The target is a DUF4936 family protein from Burkholderiales.

Target sequence: MRDLFIYYRIEVASAPFALAAAQAMQHRLREKHPQLAVRLLRRPDEPASSTTPTTLQTWMETYSLTGTGITPELQAEIEQAASELKAYIVGERHTEIFVPCAS

Starting nanobody, numbered sequentially along the chain: QVQLVESGGGMVQPGGSLRLSCAASGFTDSVIGESWVRRAPGKGPEWVSTIFARDGSTYYADSVKGRFTISRDNAKNTLYLQMNSLKPEDTALYYCARATRGRGSTRPSYHWGQGTQVTVSS

Predicted complex (target, then binder):
């Protein structure tokens, strides 16, 4: 079964608005697909590096669905639902697809 | 000069209530939304709640759902946070933030207040 992992960068200043947009998006997806499992995660904060200020966070959305997995049609629906969230993303919204190593 | 000024913080016992205000002035760009963010001692910023201007939709962190209510008075250009059933864990410096969009711009601009202290202790 295909699981979907989506990651991108968020400016710290925009995070409250990005978080609200992501919650709205995931809530709507779960209303349409009640068995869809969703998570919204971020990389842990790290100490400031000597050369790079930490004004960006890395976020990850995860999606899984028992049975069919995340079909290409559902993946497209997830991407469409992200339209308002995209305004807060710095750079690309990266998508990775994984399957279990063992069934 | 755009300005956001928080007020209404103070000391309160557990189980008590406070209402925070965030008065906005000098803004001419369209408002996208407004948020409350808090910073507890020794911790990083934590999102509390957001209200979007377009449809008035509201969103809350799980830790405050059912206890806190975000609202806005457009006539007074003021954002509110009603905080009920306060817990010691709610002790923090509370900031308001506003996201705006200028004409012809695709990226929002973000504005932050200076914060108001909320202390919940017995």

All structures and binding outcomes here are computed predictions, not measurements.

## Round 1: A97F/R101Y

What happens when aromatic rings replace the binder's A97, which rests on target F17, and R101, which grazes target A87? Predicted affinity falls sharply. The variant has no reliable placement on the target, possibly because a ring at 97 cannot fit beside F17.

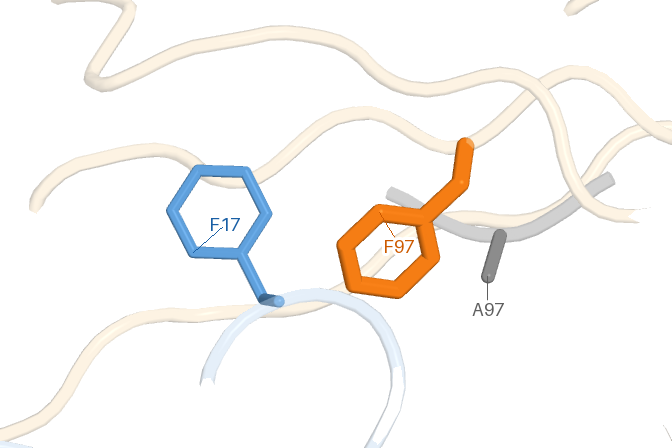
A97F beside target F17, with the old side chain gray, the new one orange and the target blue. Throughout, dashed lines are the polar contacts of just the one model drawn; the description keeps to bonds found in a majority of the models.

## Round 2: I32L/Y110V

Binder I32 brushes target Y88, while Y110 lies against target A13, S14, F17 and Y88. How do leucine and valine compare? The pair is predicted to strengthen binding, and this variant becomes the parent sequence. L32 still only brushes Y88, and V110 keeps S14 and F17. Binder P108 gains target A87 and Y88, suggesting that a smaller residue at 110 lets the CDR3 loop settle differently.

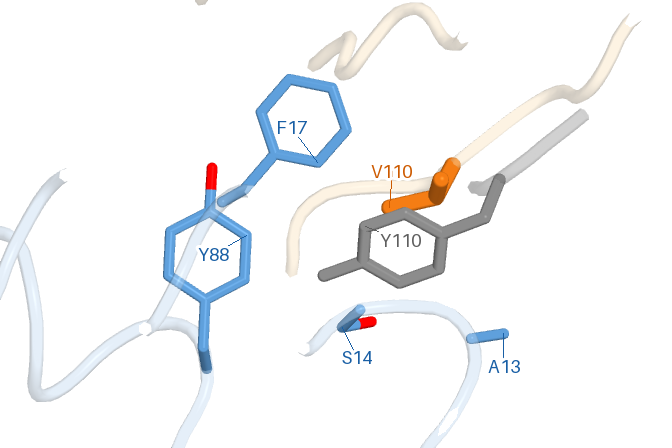
Y110V with target A13, S14, F17 and Y88.

## Round 3: E34L/F52M/P108Q

Binder E34 skims target F17, F52 covers target A20 and A21, and P108 meets target A87 and Y88. What does replacing all three do? The variant is expected to be a much weaker binder. It docks differently: L34 has no stable contact, M52 meets F17, and Q108 touches Y88 and hydrogen-bonds to target S14. Losing both an aromatic ring and a rigid proline may undo the fit.

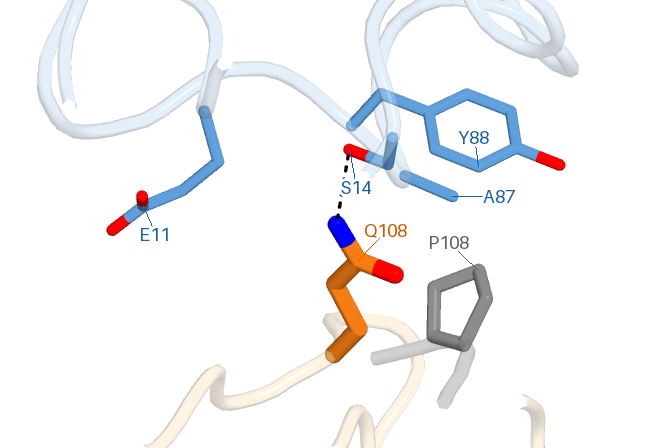
P108Q with target E11, S14, A87 and Y88.

## Round 4: G102S/R103S/V110Y

What if binder V110, on target S14 and F17, returns to tyrosine while G102 and R103, both without steady contacts, become serine? This is expected to reduce affinity. Y110 regains target A13 and Y88, but binder R107 and W112 lose hydrogen bonds to the target backbone. The serines remain unengaged, so tyrosine's bulk is the likelier cause.

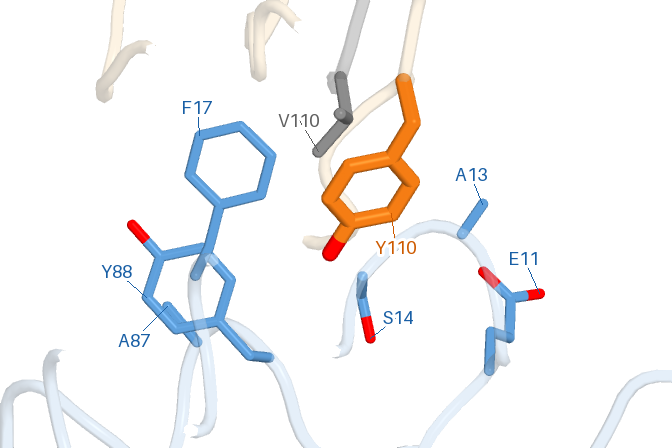
V110Y with target A13, S14, F17 and Y88.

## Round 5: A99W/R101I

Binder A99 sits on target F17, and R101 grazes target A87. How do tryptophan and isoleucine fare? They are predicted to weaken binding greatly, and no convincing complex emerges. Tryptophan probably needs more room than F17 leaves.

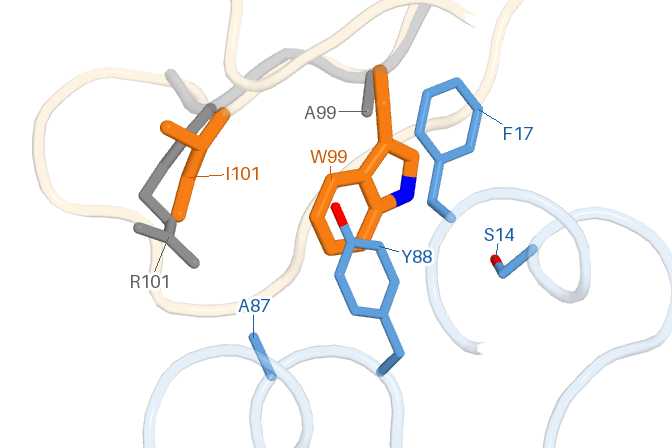
A99W/R101I laid onto the parent's pose, with target S14, F17, A87 and Y88.

## Round 6: Y59D/A97G/R101Y

What comes of changing binder Y59, on target A24, together with A97, on target F17, and R101, near target A87? Predicted affinity falls steeply. All three new residues make only glancing contact, and binder R107 loses its hydrogen bond to A87's backbone. Shrinking 59 and 97 plausibly removes useful packing.

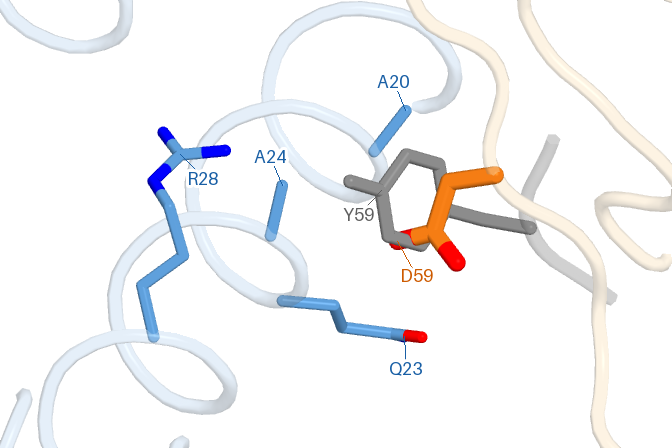
Y59D with target A20, Q23, A24 and R28.

## Round 7: A97I/P108V

Binder A97 touches target F17, and P108 touches target A87 and Y88. Do branched side chains suit these spots? The result is expected to be a far weaker binder. Both keep those partners and I97 adds target P16, but binder R107 loses hydrogen bonds to the backbone of target A87 and I89. The substitutions may nudge CDR3 out of line.

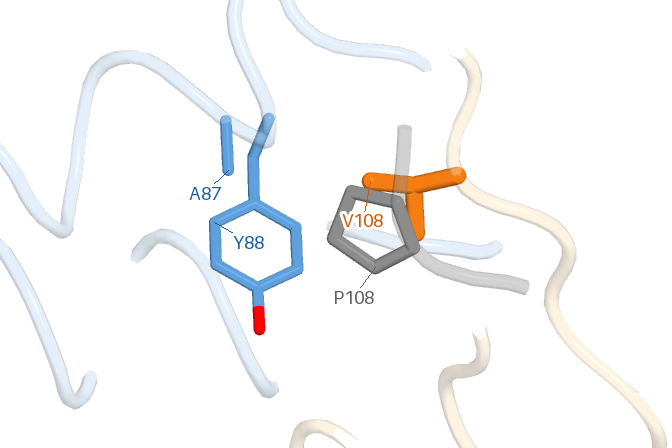
P108V with target A87 and Y88.

## Round 8: S35N/A97R

Binder S35 and A97 both press against target F17. What do larger, polar residues do here? They are expected to reduce affinity severely. The binder cannot be placed with confidence, perhaps because a long, charged arginine fits poorly against a nonpolar ring.

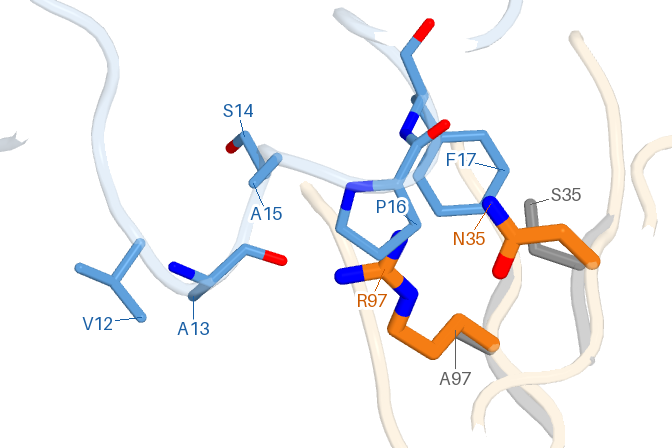
S35N/A97R laid onto the parent's pose, with target V12 through F17.

## Round 9: V31G/R54S

Binder V31 has no lasting contact, whereas R54 forms a salt bridge with target E84. What follows from shortening both? Predicted affinity falls. Neither new residue holds the target, and binder R107 and W112 lose hydrogen bonds to its backbone. The missing charge pair is a likely contributor.

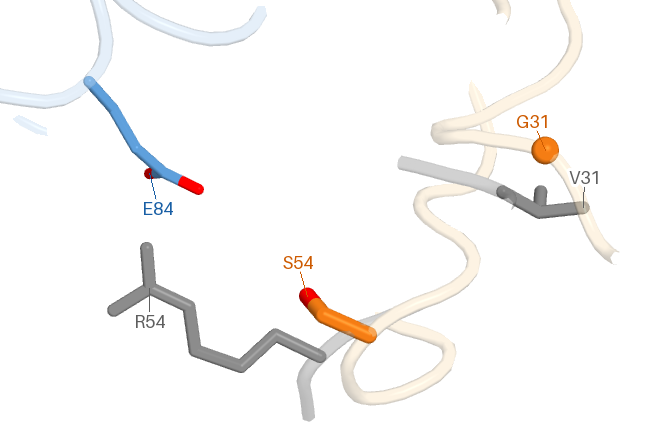
V31G/R54S with target E84.

## Round 10: T50D/R98V/V110M

Binder T50 meets target A20, R98 skims target F17, and V110 rests on target S14 and F17. How does this trio of substitutions fare? It is predicted to weaken binding substantially, leaving no dependable pose. A negative charge beside nonpolar A20 is one possible reason.

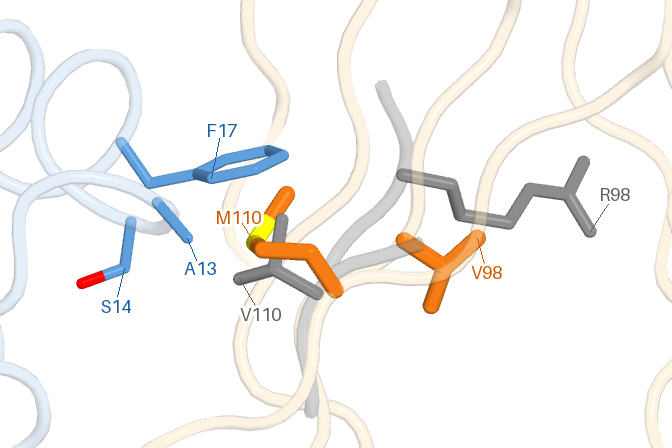
R98V/V110M with target A13, S14 and F17.

## Round 11: G33M/R101S

Binder G33 lightly touches target F17, as R101 does target A87. What if the first grows and the second shrinks? Predicted affinity falls a long way. M33 reaches target F17 and Y88, but binder S35 loses F17 and S101 has no stable partner. Methionine may displace existing packing, and losing arginine may also matter.

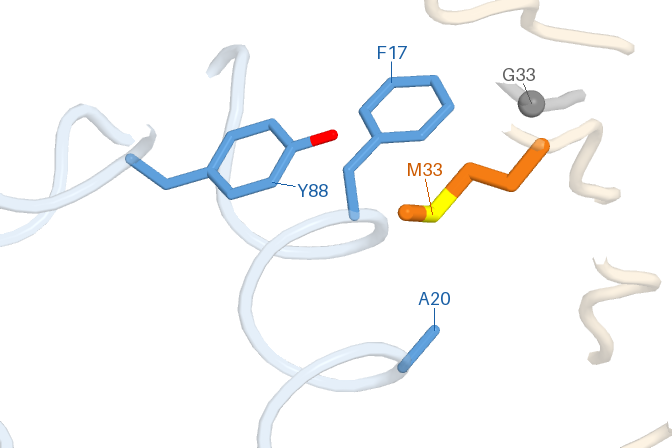
G33M with target F17, A20 and Y88.

## Round 12: T50Y/R103S/S109K

Binder T50 contacts target A20, while R103 and S109 have no steady partners. What does changing them bring? The variant is expected to be a stronger binder and becomes the parent sequence. Y50 spreads across target P16, F17 and A20 and hydrogen-bonds to P16's backbone. Binder L32 now packs against target A87 and Y88, with a backbone hydrogen bond to Y88. S103 and K109 stay unengaged, so tyrosine's broad ring and hydroxyl probably explain the gain.

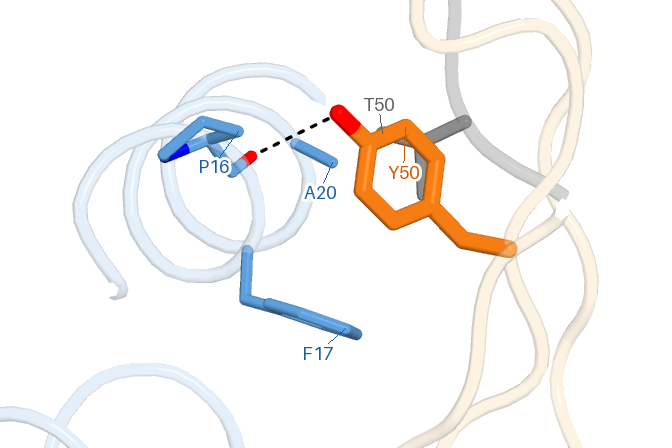
T50Y with target P16, F17 and A20.

## Round 13: Y50T/R107K

Binder Y50 covers target P16, F17 and A20. R107 packs against target L56 and V90, forms a salt bridge with E11 and hydrogen-bonds to T55. How do threonine and lysine compare? They are predicted to weaken binding. The pose shifts, T50 loses P16, and K107 merely grazes target E11 and A87. Lysine keeps the charge, but arginine's reach and tyrosine's breadth may both be missed.

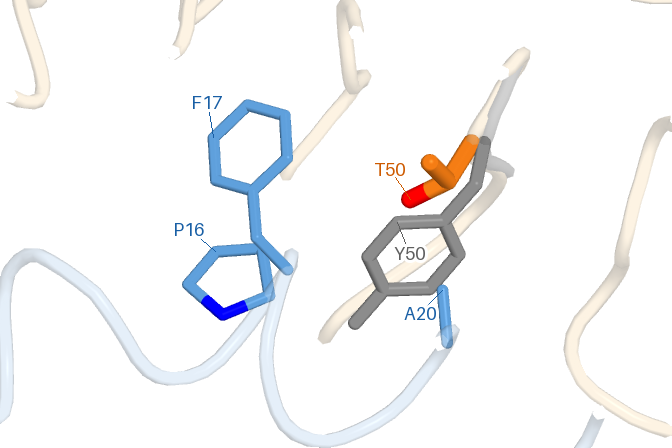
Y50T with target P16, F17 and A20, the parent laid onto the new pose.

## Round 14: Y59M/A99M/R107Y

Binder Y59 touches target A24 and hydrogen-bonds to R28, A99 meets target F17, and R107 engages target E11, T55, L56 and V90. What happens when all three change? Predicted affinity falls heavily, with no trustworthy pose. Crowding at F17 and lost polar bonds could each contribute.

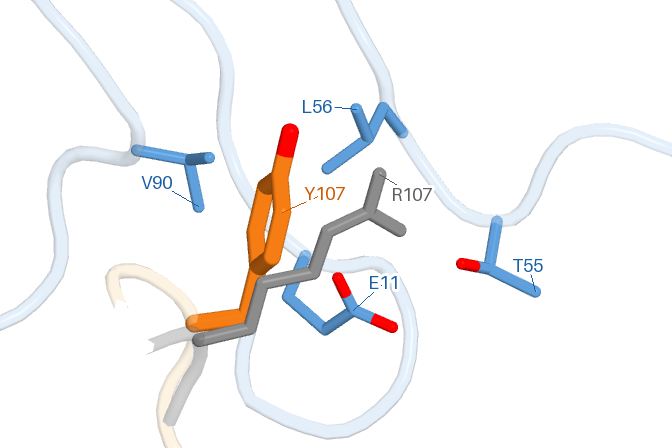
R107Y laid onto the parent's pose, with target E11, T55, L56 and V90.

## Round 15: Y50V/R54S

What do smaller residues do in place of binder Y50, on target P16, F17 and A20, and R54, hydrogen-bonded to target S83 and E84? They are expected to reduce affinity markedly. V50 retains only A20 and S54 only a hydrogen bond to E84, so both seem too short to cover their sites.

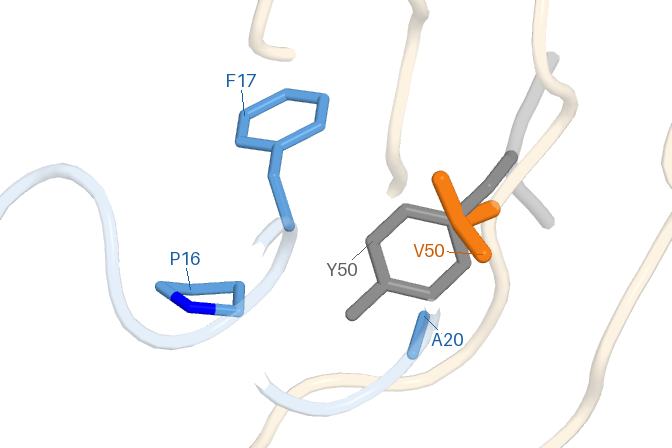
Y50V with target P16, F17 and A20.

## Round 16: Y50E/Y59F

Binder Y50 hydrogen-bonds to target P16's backbone, and Y59 to target R28. What is the effect of replacing both tyrosines? The variant is expected to be a much weaker binder. Both bonds disappear, although E50 touches target F17 and bonds to Y88, and F59 moves onto target A20. Charge on a nonpolar patch may add to the cost.

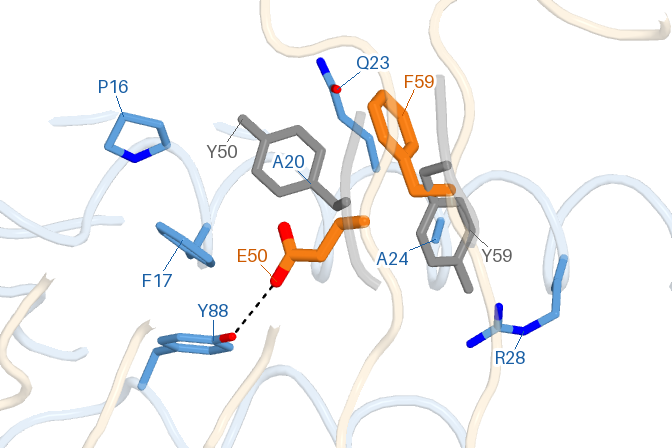
Y50E/Y59F with target P16, F17, A20, R28 and Y88.

## Round 17: A53L/Y59V

Binder A53 brushes target E84, while Y59 engages target A24 and R28. How do leucine and valine perform? They are predicted to weaken binding considerably. The binder shifts, L53 finds no steady partner, V59 only grazes target Q23, and binder L32 loses its hold on target A87 and Y88. Valine probably lacks the reach to anchor this edge.

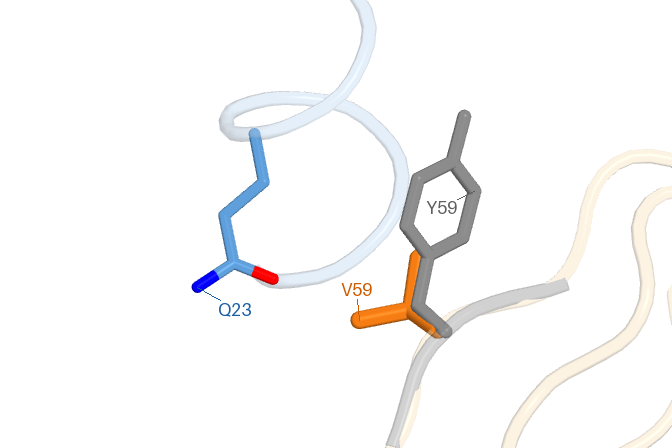
Y59V with target Q23, the parent laid onto the new pose.

## What the predictions favor

The best design comes from round 12 and carries I32L/T50Y/R103S/S109K/Y110V. Its interface is confidently modelled, and it is expected to be a far stronger binder than the starting nanobody.

Final sequence: QVQLVESGGGMVQPGGSLRLSCAASGFTDSVLGESWVRRAPGKGPEWVSYIFARDGSTYYADSVKGRFTISRDNAKNTLYLQMNSLKPEDTALYYCARATRGSGSTRPKVHWGQGTQVTVSS

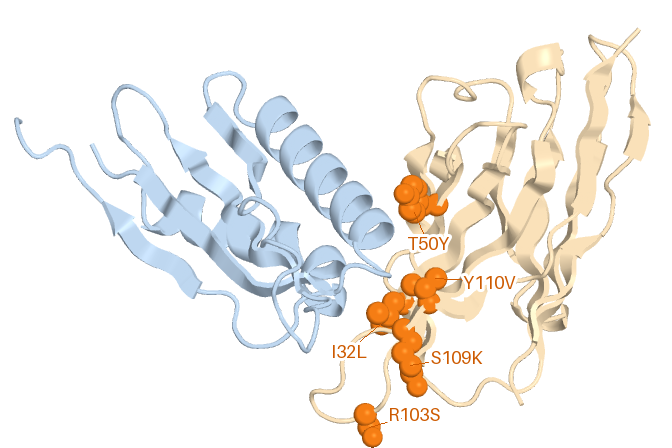
The final complex, with the target pale blue, the binder pale orange and the side chains that differ from the start as orange spheres.

Every round combines substitutions, so preferences at single positions are inferences. The predictions favor surrounding target F17 with small binder residues, S35, A97 and A99, a compact V110, and the aromatic rings of W47, Y50 and F52. Beside this core, binder L32 and P108 supply nonpolar packing against target Y88.

At the rim, they favor long side chains that form hydrogen bonds or salt bridges: binder R54 at target S83 and E84, Y59 at target R28, R101 at the backbone of target A87 and I89, and R107 at target E11 and T55. They argue against bulk at binder positions 33, 97 and 99, glycine at 97, short or acidic residues at 50, and trading the rim's polar bonds for extra hydrophobic contact.